# Reading a Nanobody Interface on a HEPN Domain Protein

The target is a bacterial HEPN domain protein.

Target sequence: MQNNKEIVLEWIKRADNDELNIVSILKHKDGEPSLTCFLSQQMAEKYLKALLIFYENNYPRIHSLIKLLTLISKYSPDILKEIEEEIILIEPYYIETRYSEDILAESFSWEMAEKAYESAKRIKNLVLEKLK

Starting nanobody, the first working design, numbered sequentially along the chain: QVQLQESGGGLVQPGGSLRLSCIASGRTLNKYIIGWFRQVPGKERTFVSGIAWLPGLTYYVNSVKGRFTISRDRAKNTVYLQMNSLKPEDTAVYYCAAELLLTGEEYWGQGTQVTVSS

Structure prediction before any mutation:
Amino acid sequence: MQNNKEIVLEWIKRADNDELNIVSILKHKDGEPSLTCFLSQQMAEKYLKALLIFYENNYPRIHSLIKLLTLISKYSPDILKEIEEEIILIEPYYIETRYSEDILAESFSWEMAEKAYESAKRIKNLVLEKLK
Amino acid sequence: QVQLQESGGGLVQPGGSLRLSCIASGRTLNKYIIGWFRQVPGKERTFVSGIAWLPGLTYYVNSVKGRFTISRDRAKNTVYLQMNSLKPEDTAVYYCAAELLLTGEEYWGQGTQVTVSS
């Protein structure tokens, strides 16, 4: 019988790997700001999935941070209010085709990348607090 | 809750330019993606370009990339679509649309006609 603690820790490890890549890119500025923005969204998604698994042991396959937070709010009613602006800032960086396969996102900057990482860190810290 | 009002359509020759405007009212736009769709009679509306208001991230369908530029004026709650190098296949009714990120709820303008013809 699998307990959910091992699964929660595995998702956290995956999110921490995303953070390692983000920090390296931001330190050296030798990658693309778009990758940093994408990885920041992925880091937050994985932390929120870990929290949802901790609460209910199973979850649907969801990529939207907003949808994940709606499910989590059943167990932590204030969570959306605590990080709503962070979520709205980084949710758009998940570019999987909202309209068609031919859509390209543009206008990425290092300022956006730094703000995306700051938002993901706030989400990480909130999740780790809830997991205590 | 968001009301959208388009302007700037018209008749233009191939190779010409137009600038569409979309003024949004009723709500602050931080939680929205705002953009443009177009429709040829008898066909579905198709995405053209959008901007996620808070971060400023822009999106384009591949067929308009390099010719169209979306932008925002935060002080005027306005989104612009600069359309350059217009082609006859760009002829359509252009609709401004807003999507509320938290719910997926969509709001639509009334449309503005763009005609590219000699």

Every structure and every outcome described here is computed, not measured, so whether any of these designs really binds is unknown.

## CDR2, position 57

Does Leu57Lys, in the binder's CDR2 loop, weaken the interaction between the binder and the target?

Prediction: Yes, it weakens the interaction, and by a large margin. The working design stays as it was. Leu57 packs against the target's Pro92, Tyr93, Ala105, Phe108 and Met112, a largely apolar group drawn from helix, strand and loop. With lysine, the model no longer settles on a trustworthy placement, so no new contacts can be read. A likely reason is that a charged side chain is poorly suited to such greasy surroundings.

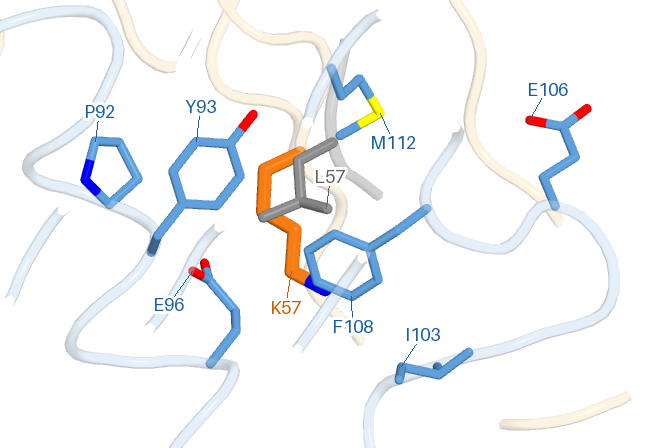
Close-up of Leu57Lys, with the old side chain in gray, the new one in orange and target residues Pro92, Tyr93, Glu96, Ile103, Glu106, Phe108 and Met112 in blue. Each close-up shows one of several predicted models, with close polar atoms joined by dashes; a bond that most other predictions lack is treated as absent in the text.

## CDR1, position 31

What happens to binding of the target when the binder carries Lys31Ile, in CDR1?

Prediction: Binding probably deteriorates, again by a lot, and the edit is not kept. In the working design, Lys31 forms a salt bridge with the target's Glu84 and packs on Ile88, both on a helix. The isoleucine version has no reliable pose. Isoleucine could still suit Ile88, but it carries no charge to pair with Glu84, which may be part of the cost.

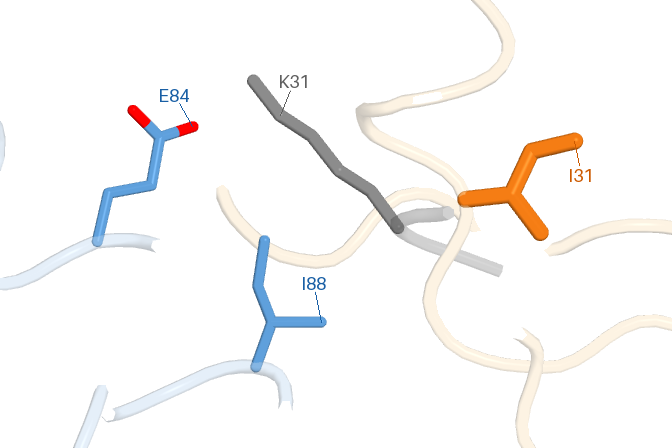
Close-up of Lys31Ile, showing target residues Glu84 and Ile88.

## CDR2 and the tip of CDR3

Please excuse the basic question, but what do Leu54Tyr, Leu57Tyr, Tyr59Ile and Glu99Asn, made together, do to affinity for the target?

Prediction: They reduce it, heavily, and the working design is unchanged. The first three edits sit in CDR2 and the fourth in CDR3. Before them, Leu54 packs on the target's Ile88 and Leu89, and Leu57 fills its apolar site. Tyr59 hydrogen-bonds to the backbone of Pro92 and packs on Ile103 and Ala105, while Glu99 forms a salt bridge with Arg98 and a hydrogen bond to Tyr99. Afterwards the pose is too uncertain to interpret. Four changes at once leave no way to say which one does the damage.

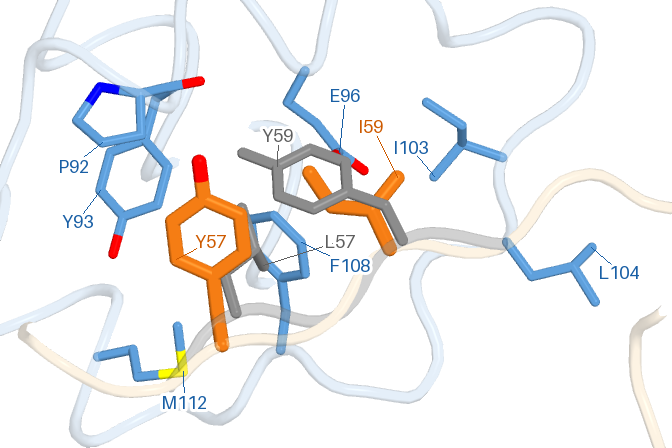
Close-up of Leu57Tyr and Tyr59Ile, showing target residues Pro92, Tyr93, Glu96, Ile103, Leu104, Phe108 and Met112.

How would binding to the target shift if the binder took on Pro55Tyr, also in CDR2?

Prediction: It would likely weaken, and the working design keeps its proline. Pro55 makes only light contact with the target's Leu89, Pro92, Tyr93 and Met112. The tyrosine variant gives no dependable picture of what replaces that. Since proline is compact and tyrosine is bulky, size is a plausible culprit.

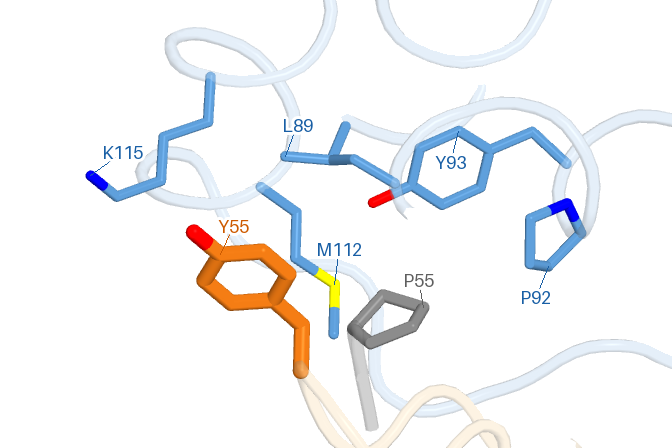
Close-up of Pro55Tyr, showing target residues Leu89, Pro92, Tyr93, Met112 and Lys115.

Does Leu54Ala weaken the interaction between the binder and the target?

Prediction: No, the interaction tightens, and this variant becomes the working design. On its face the edit gives something up: Leu54 packs on the target's Ile88 and Leu89, whereas Ala54 only grazes them. Elsewhere, however, the binder's Pro55 now packs on Pro92, and Leu101 in CDR3 packs on Ile88. The smaller side chain may leave room for these neighbors to come closer.

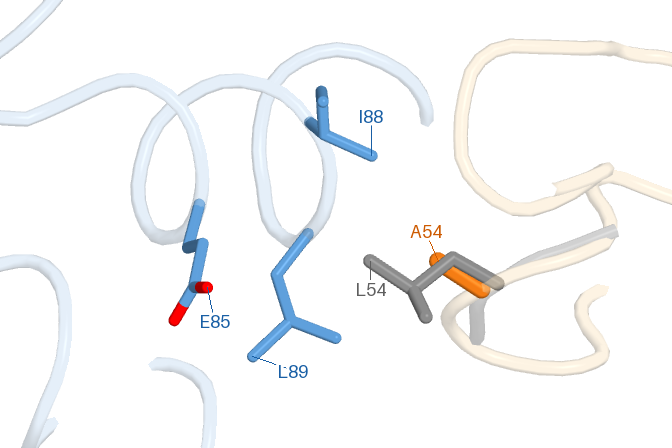
Close-up of Leu54Ala, showing target residues Glu85, Ile88 and Leu89.

What happens to binding of the target when the binder carries Gly56Leu, Leu57Ile, Thr58Leu and Tyr59Arg, four neighboring edits in CDR2?

Prediction: Binding probably deteriorates, and severely, so none of the four is carried forward. Gly56 lies lightly against the target's Ser107, and Leu57 holds its apolar site. Thr58 bonds backbone to backbone with Glu106, and its side chain also hydrogen-bonds to Glu106's backbone and to Ser107. Tyr59 bonds to Pro92's backbone and packs on Ile95, Ile103 and Ala105. The model cannot place the edited loop with confidence, and the blame cannot be divided among the edits.

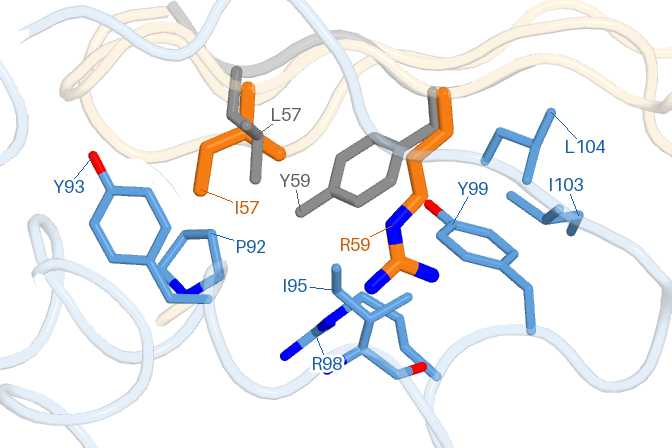
Close-up of Tyr59Arg and Leu57Ile, with the variant laid onto the earlier design's pose, showing target residues Pro92, Tyr93, Ile95, Arg98, Tyr99, Ile103 and Leu104.

Please excuse the basic question, but what does Tyr59Glu do to affinity for the target?

Prediction: Reduces it, by a large margin, and Tyr59 stays. Here the position is tested alone. Tyrosine offers both a polar group, which hydrogen-bonds to the backbone of the target's Pro92, and an aromatic ring, which packs with Ile95, Ile103 and Ala105. Glutamate yields no pose worth reading. It probably fails because it brings a negative charge, and no ring, to a mostly apolar patch.

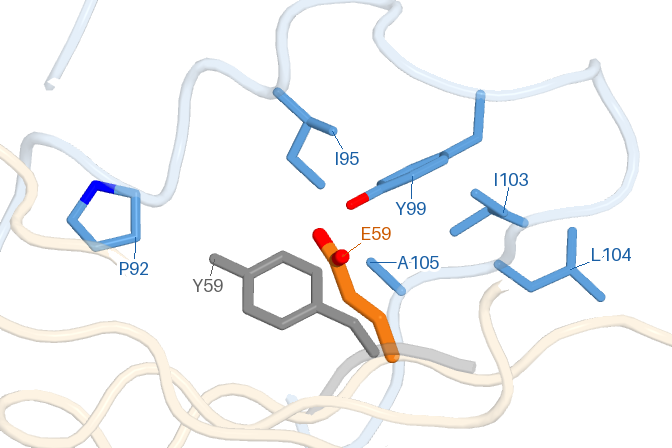
Close-up of Tyr59Glu, showing target residues Pro92, Ile95, Tyr99, Ile103, Leu104 and Ala105.

How would binding to the target shift if the binder took on Thr58Tyr?

Prediction: It would probably strengthen, and the variant becomes the working design. Position 58 keeps its backbone-to-backbone hydrogen bond with the target's Glu106. The threonine side chain's hydrogen bonds to Glu106's backbone and to Ser107 disappear; instead, Tyr58 bonds to Ser107 through its own backbone and packs on that residue. Nearby, Gly56 gains a backbone hydrogen bond to Ser107 and Phe37 packs on Tyr99, while Glu99 loses its salt bridge with Arg98. The larger aromatic surface is a reasonable explanation for the gain.

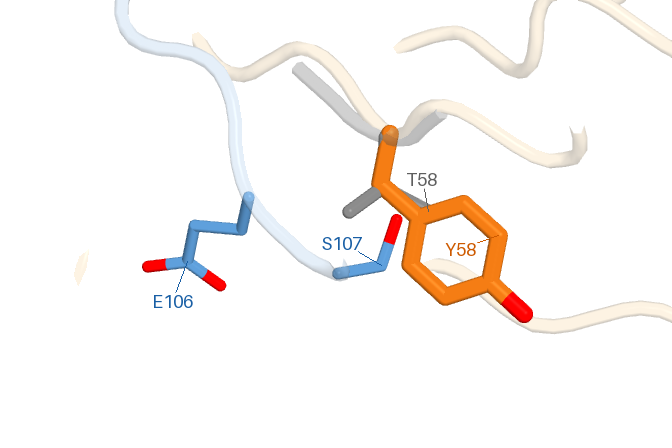
Close-up of Thr58Tyr, showing target residues Glu106 and Ser107.

## CDR3 against the helices

Does Leu102Arg, in CDR3, weaken the interaction between the binder and the target?

Prediction: Yes, it weakens the interaction, and strongly, so the leucine is retained. Leu102 packs on the target's Ile66, Glu84 and Ile88, all on helices. With arginine, no placement is convincing. Glu84 might seem a natural partner for a positive charge, but the two isoleucines are not, and the swap probably costs more in apolar contact than it can recover.

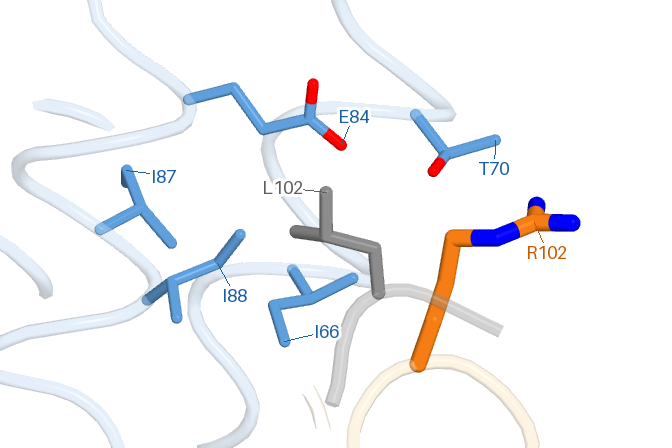
Close-up of Leu102Arg, showing target residues Ile66, Thr70, Glu84, Ile87 and Ile88.

What happens to binding of the target when the binder carries Thr28Ser in CDR1 together with Glu99Arg, Leu100Asp and Leu101Ile in CDR3?

Prediction: Binding probably improves, and all four edits enter the working design. Residues 28 and 100 have no steady contact with the target before or after. Glu99 only brushes Arg98 and Tyr99, and Arg99 touches nothing consistently. The visible change is at position 101, where leucine packs on Ile88 but isoleucine packs on Glu91 and Pro92. Other contacts vanish: Lys31's salt bridge with Glu84, Ile33's packing on Arg98 and Phe37's on Tyr99. The contacts do not clearly explain the gain, and no single edit can claim it. The missing salt bridge also suggests that pairing with Glu84 is not the whole story at position 31.

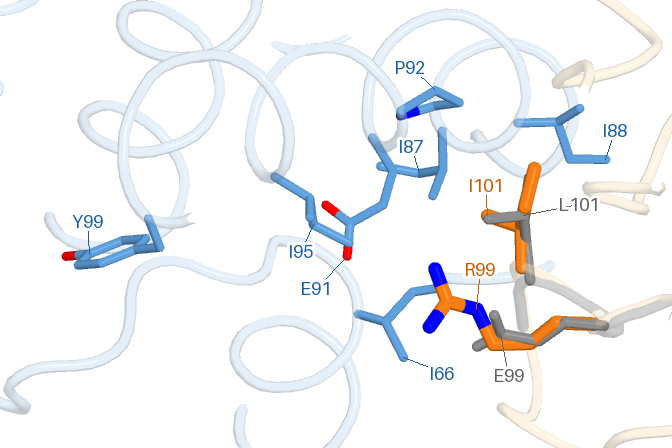
Close-up of Leu101Ile and Glu99Arg, showing target residues Ile66, Ile87, Ile88, Glu91, Pro92, Ile95 and Tyr99.

## Back to CDR2

Please excuse the basic question, but what does Pro55Phe do to affinity for the target?

Prediction: Reduces it, by a wide margin, and the proline remains. By now Pro55 packs on the target's Leu89 and Pro92. Phe55 keeps Leu89, trades Pro92 for Lys115, and is accompanied by a shift nearby: Tyr58 packs on Glu106 while Lys65 stops doing so. Phenylalanine is apolar, so polarity is not the obvious problem; its bulk, shared with the tyrosine tried earlier, is the likelier one.

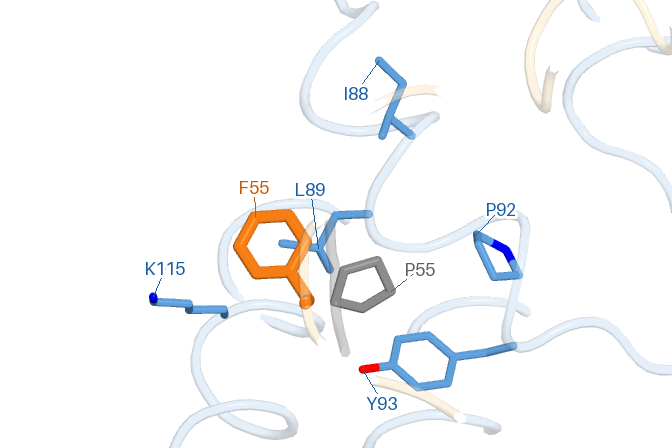
Close-up of Pro55Phe, showing target residues Ile88, Leu89, Pro92, Tyr93 and Lys115.

How would binding to the target shift if the binder took on Leu57Asn?

Prediction: It would likely weaken, and greatly, so Leu57 stays. This time the new contacts are visible. Asn57 hydrogen-bonds to the backbone of the target's Pro92 and packs on Tyr93 and Phe108, but Ala105 and Met112 are no longer packed against. Tyr58 and Tyr60 pick up contacts with Glu106 and Leu104 respectively, while Lys65 loses both its salt bridge and its packing with Glu106. One added hydrogen bond probably does not repay the lost apolar contact.

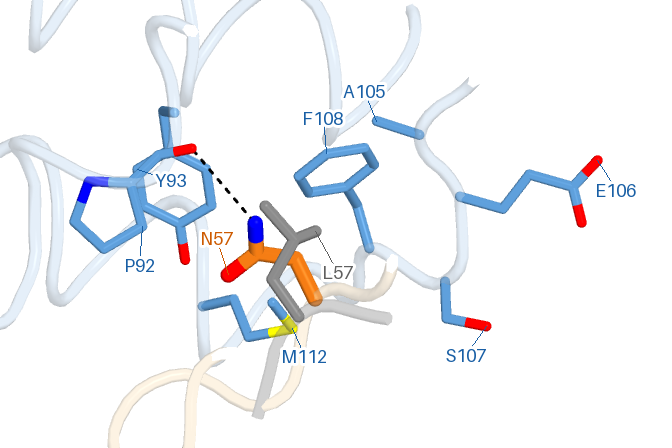
Close-up of Leu57Asn, showing target residues Pro92, Tyr93, Ala105, Glu106, Ser107, Phe108 and Met112.

## CDR3, position 102

Does Leu102Asn weaken the interaction between the binder and the target?

Prediction: Yes, it weakens the interaction, again substantially, and the edit is dropped. Leu102 now packs on the target's Glu84 and Ile88. The asparagine variant has no pose the model stands behind. Asparagine is uncharged, so charge alone cannot explain both this result and the arginine one; polarity in an apolar contact fits both.

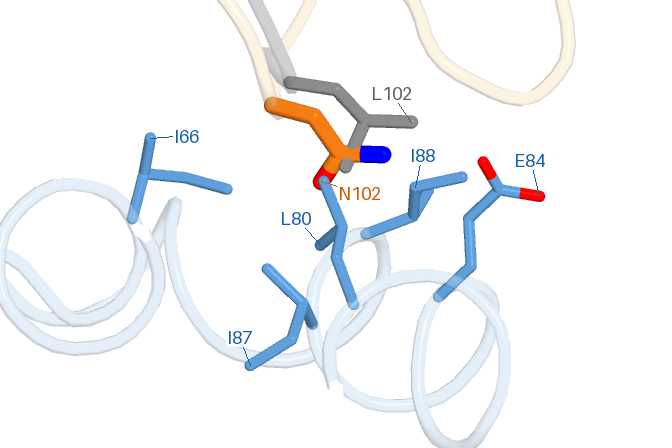
Close-up of Leu102Asn, with the variant laid onto the earlier design's pose, showing target residues Ile66, Leu80, Glu84, Ile87 and Ile88.

## CDR2 along the strand edge

What happens to binding of the target when the binder carries Tyr58Arg?

Prediction: Binding probably deteriorates, and Tyr58 is kept. The backbone-to-backbone hydrogen bond with the target's Glu106 survives. What changes is the side chain: tyrosine packs on Ser107, while arginine hydrogen-bonds to it. No salt bridge with Glu106 appears, despite the opposite charges. Losing the aromatic packing is the simplest explanation.

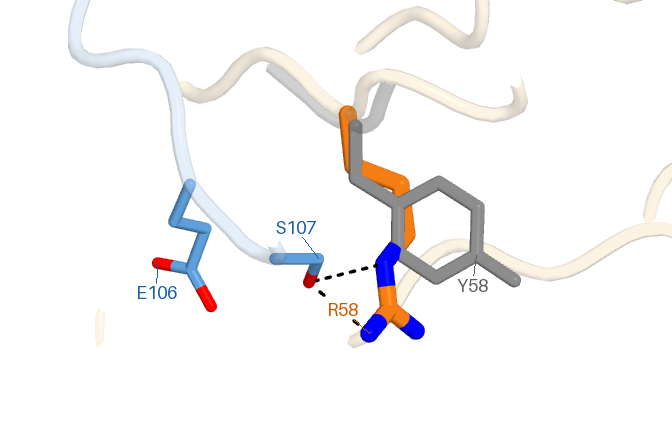
Close-up of Tyr58Arg, showing target residues Glu106 and Ser107.

Please excuse the basic question, but what does Tyr59Trp do to affinity for the target?

Prediction: Reduces it, by a large amount, and the working design is unchanged. Trp59 gives up the hydrogen bond to Pro92's backbone and the packing on Ile103 and Ala105, resting on Ile95 and Ser100 instead. Tyr58 loses its backbone bond with Glu106, and Leu57 loses Met112. Gains by Phe47, Lys65 and Leu102 do not offset this. Being aromatic is evidently not enough here; tryptophan's greater size may be what disturbs the fit.

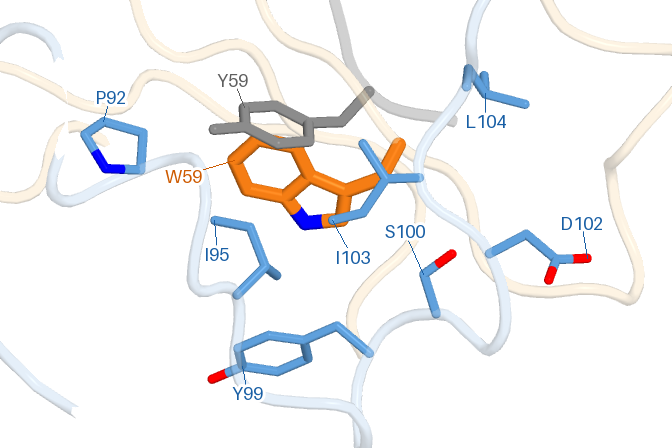
Close-up of Tyr59Trp, showing target residues Pro92, Ile95, Tyr99, Ser100, Asp102, Ile103 and Leu104.

## Across all three loops

How would binding to the target shift if the binder took on Lys31Tyr, Ala52Tyr, Ala54Thr and Arg99Met together?

Prediction: It would likely weaken, and markedly, so none of the edits is adopted. Beforehand, Lys31 packs on the target's Ile88, Ala52 packs on Pro92, Ala54 lies lightly by Ile88 and Leu89, and Arg99 has no steady contact. The edited complex has no trustworthy arrangement, and the four effects cannot be separated.

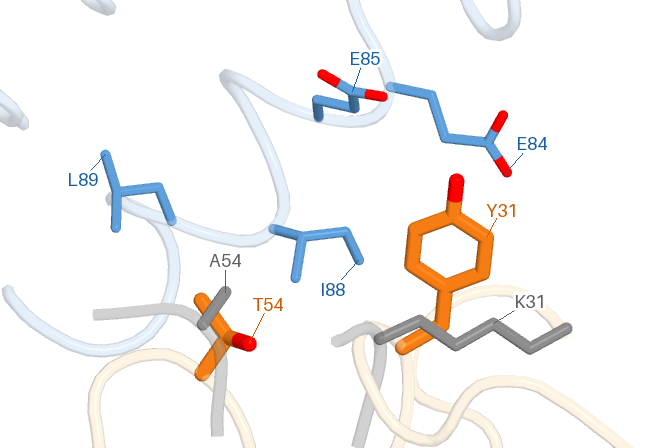
Close-up of Lys31Tyr and Ala54Thr, showing target residues Glu84, Glu85, Ile88 and Leu89.

## The final complex

The best design overall carries Thr28Ser, Leu54Ala, Thr58Tyr, Glu99Arg, Leu100Asp and Leu101Ile, and is predicted to bind far better than the start.

Final nanobody: QVQLQESGGGLVQPGGSLRLSCIASGRSLNKYIIGWFRQVPGKERTFVSGIAWAPGLYYYVNSVKGRFTISRDRAKNTVYLQMNSLKPEDTAVYYCAARDILTGEEYWGQGTQVTVSS

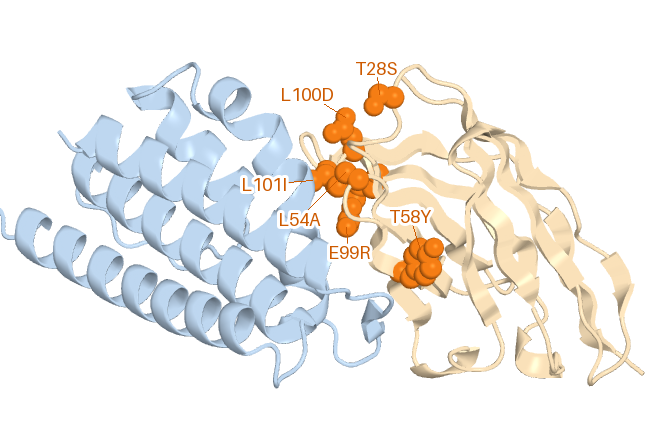
The whole final complex, with the target in pale blue, the binder in pale orange and the side chains that differ from the start as orange spheres.

## What this target wants from a binder

The predictions favor apolar side chains at two binder positions above all. Leu57 sits among Pro92, Tyr93, Ala105, Phe108 and Met112, and Leu102 lies against Glu84 and Ile88. Polar or charged replacements made alone do badly at both.

Position 59 favors tyrosine, which combines a ring with a hydrogen bond to Pro92's backbone; neither glutamate nor tryptophan substitutes for it. Position 58 also favors tyrosine, over both threonine and arginine, beside Ser107.

Small residues suit the stretch facing Leu89: alanine is preferred to leucine at 54, and proline to bulky aromatics at 55. Lysine is preferred to isoleucine at 31, though its salt bridge is absent from the final model, so the reason remains open.

The joint change at 28, 99, 100 and 101 helps as a set, with no way to tell which members matter. Framework residues Phe47, Tyr60, Asn62 and Lys65 also touch the target in the final model, but they are never varied, so their importance is untested.

What the predictions advise against is placing charge or polarity in the apolar sites, or adding bulk where the loop already fits closely.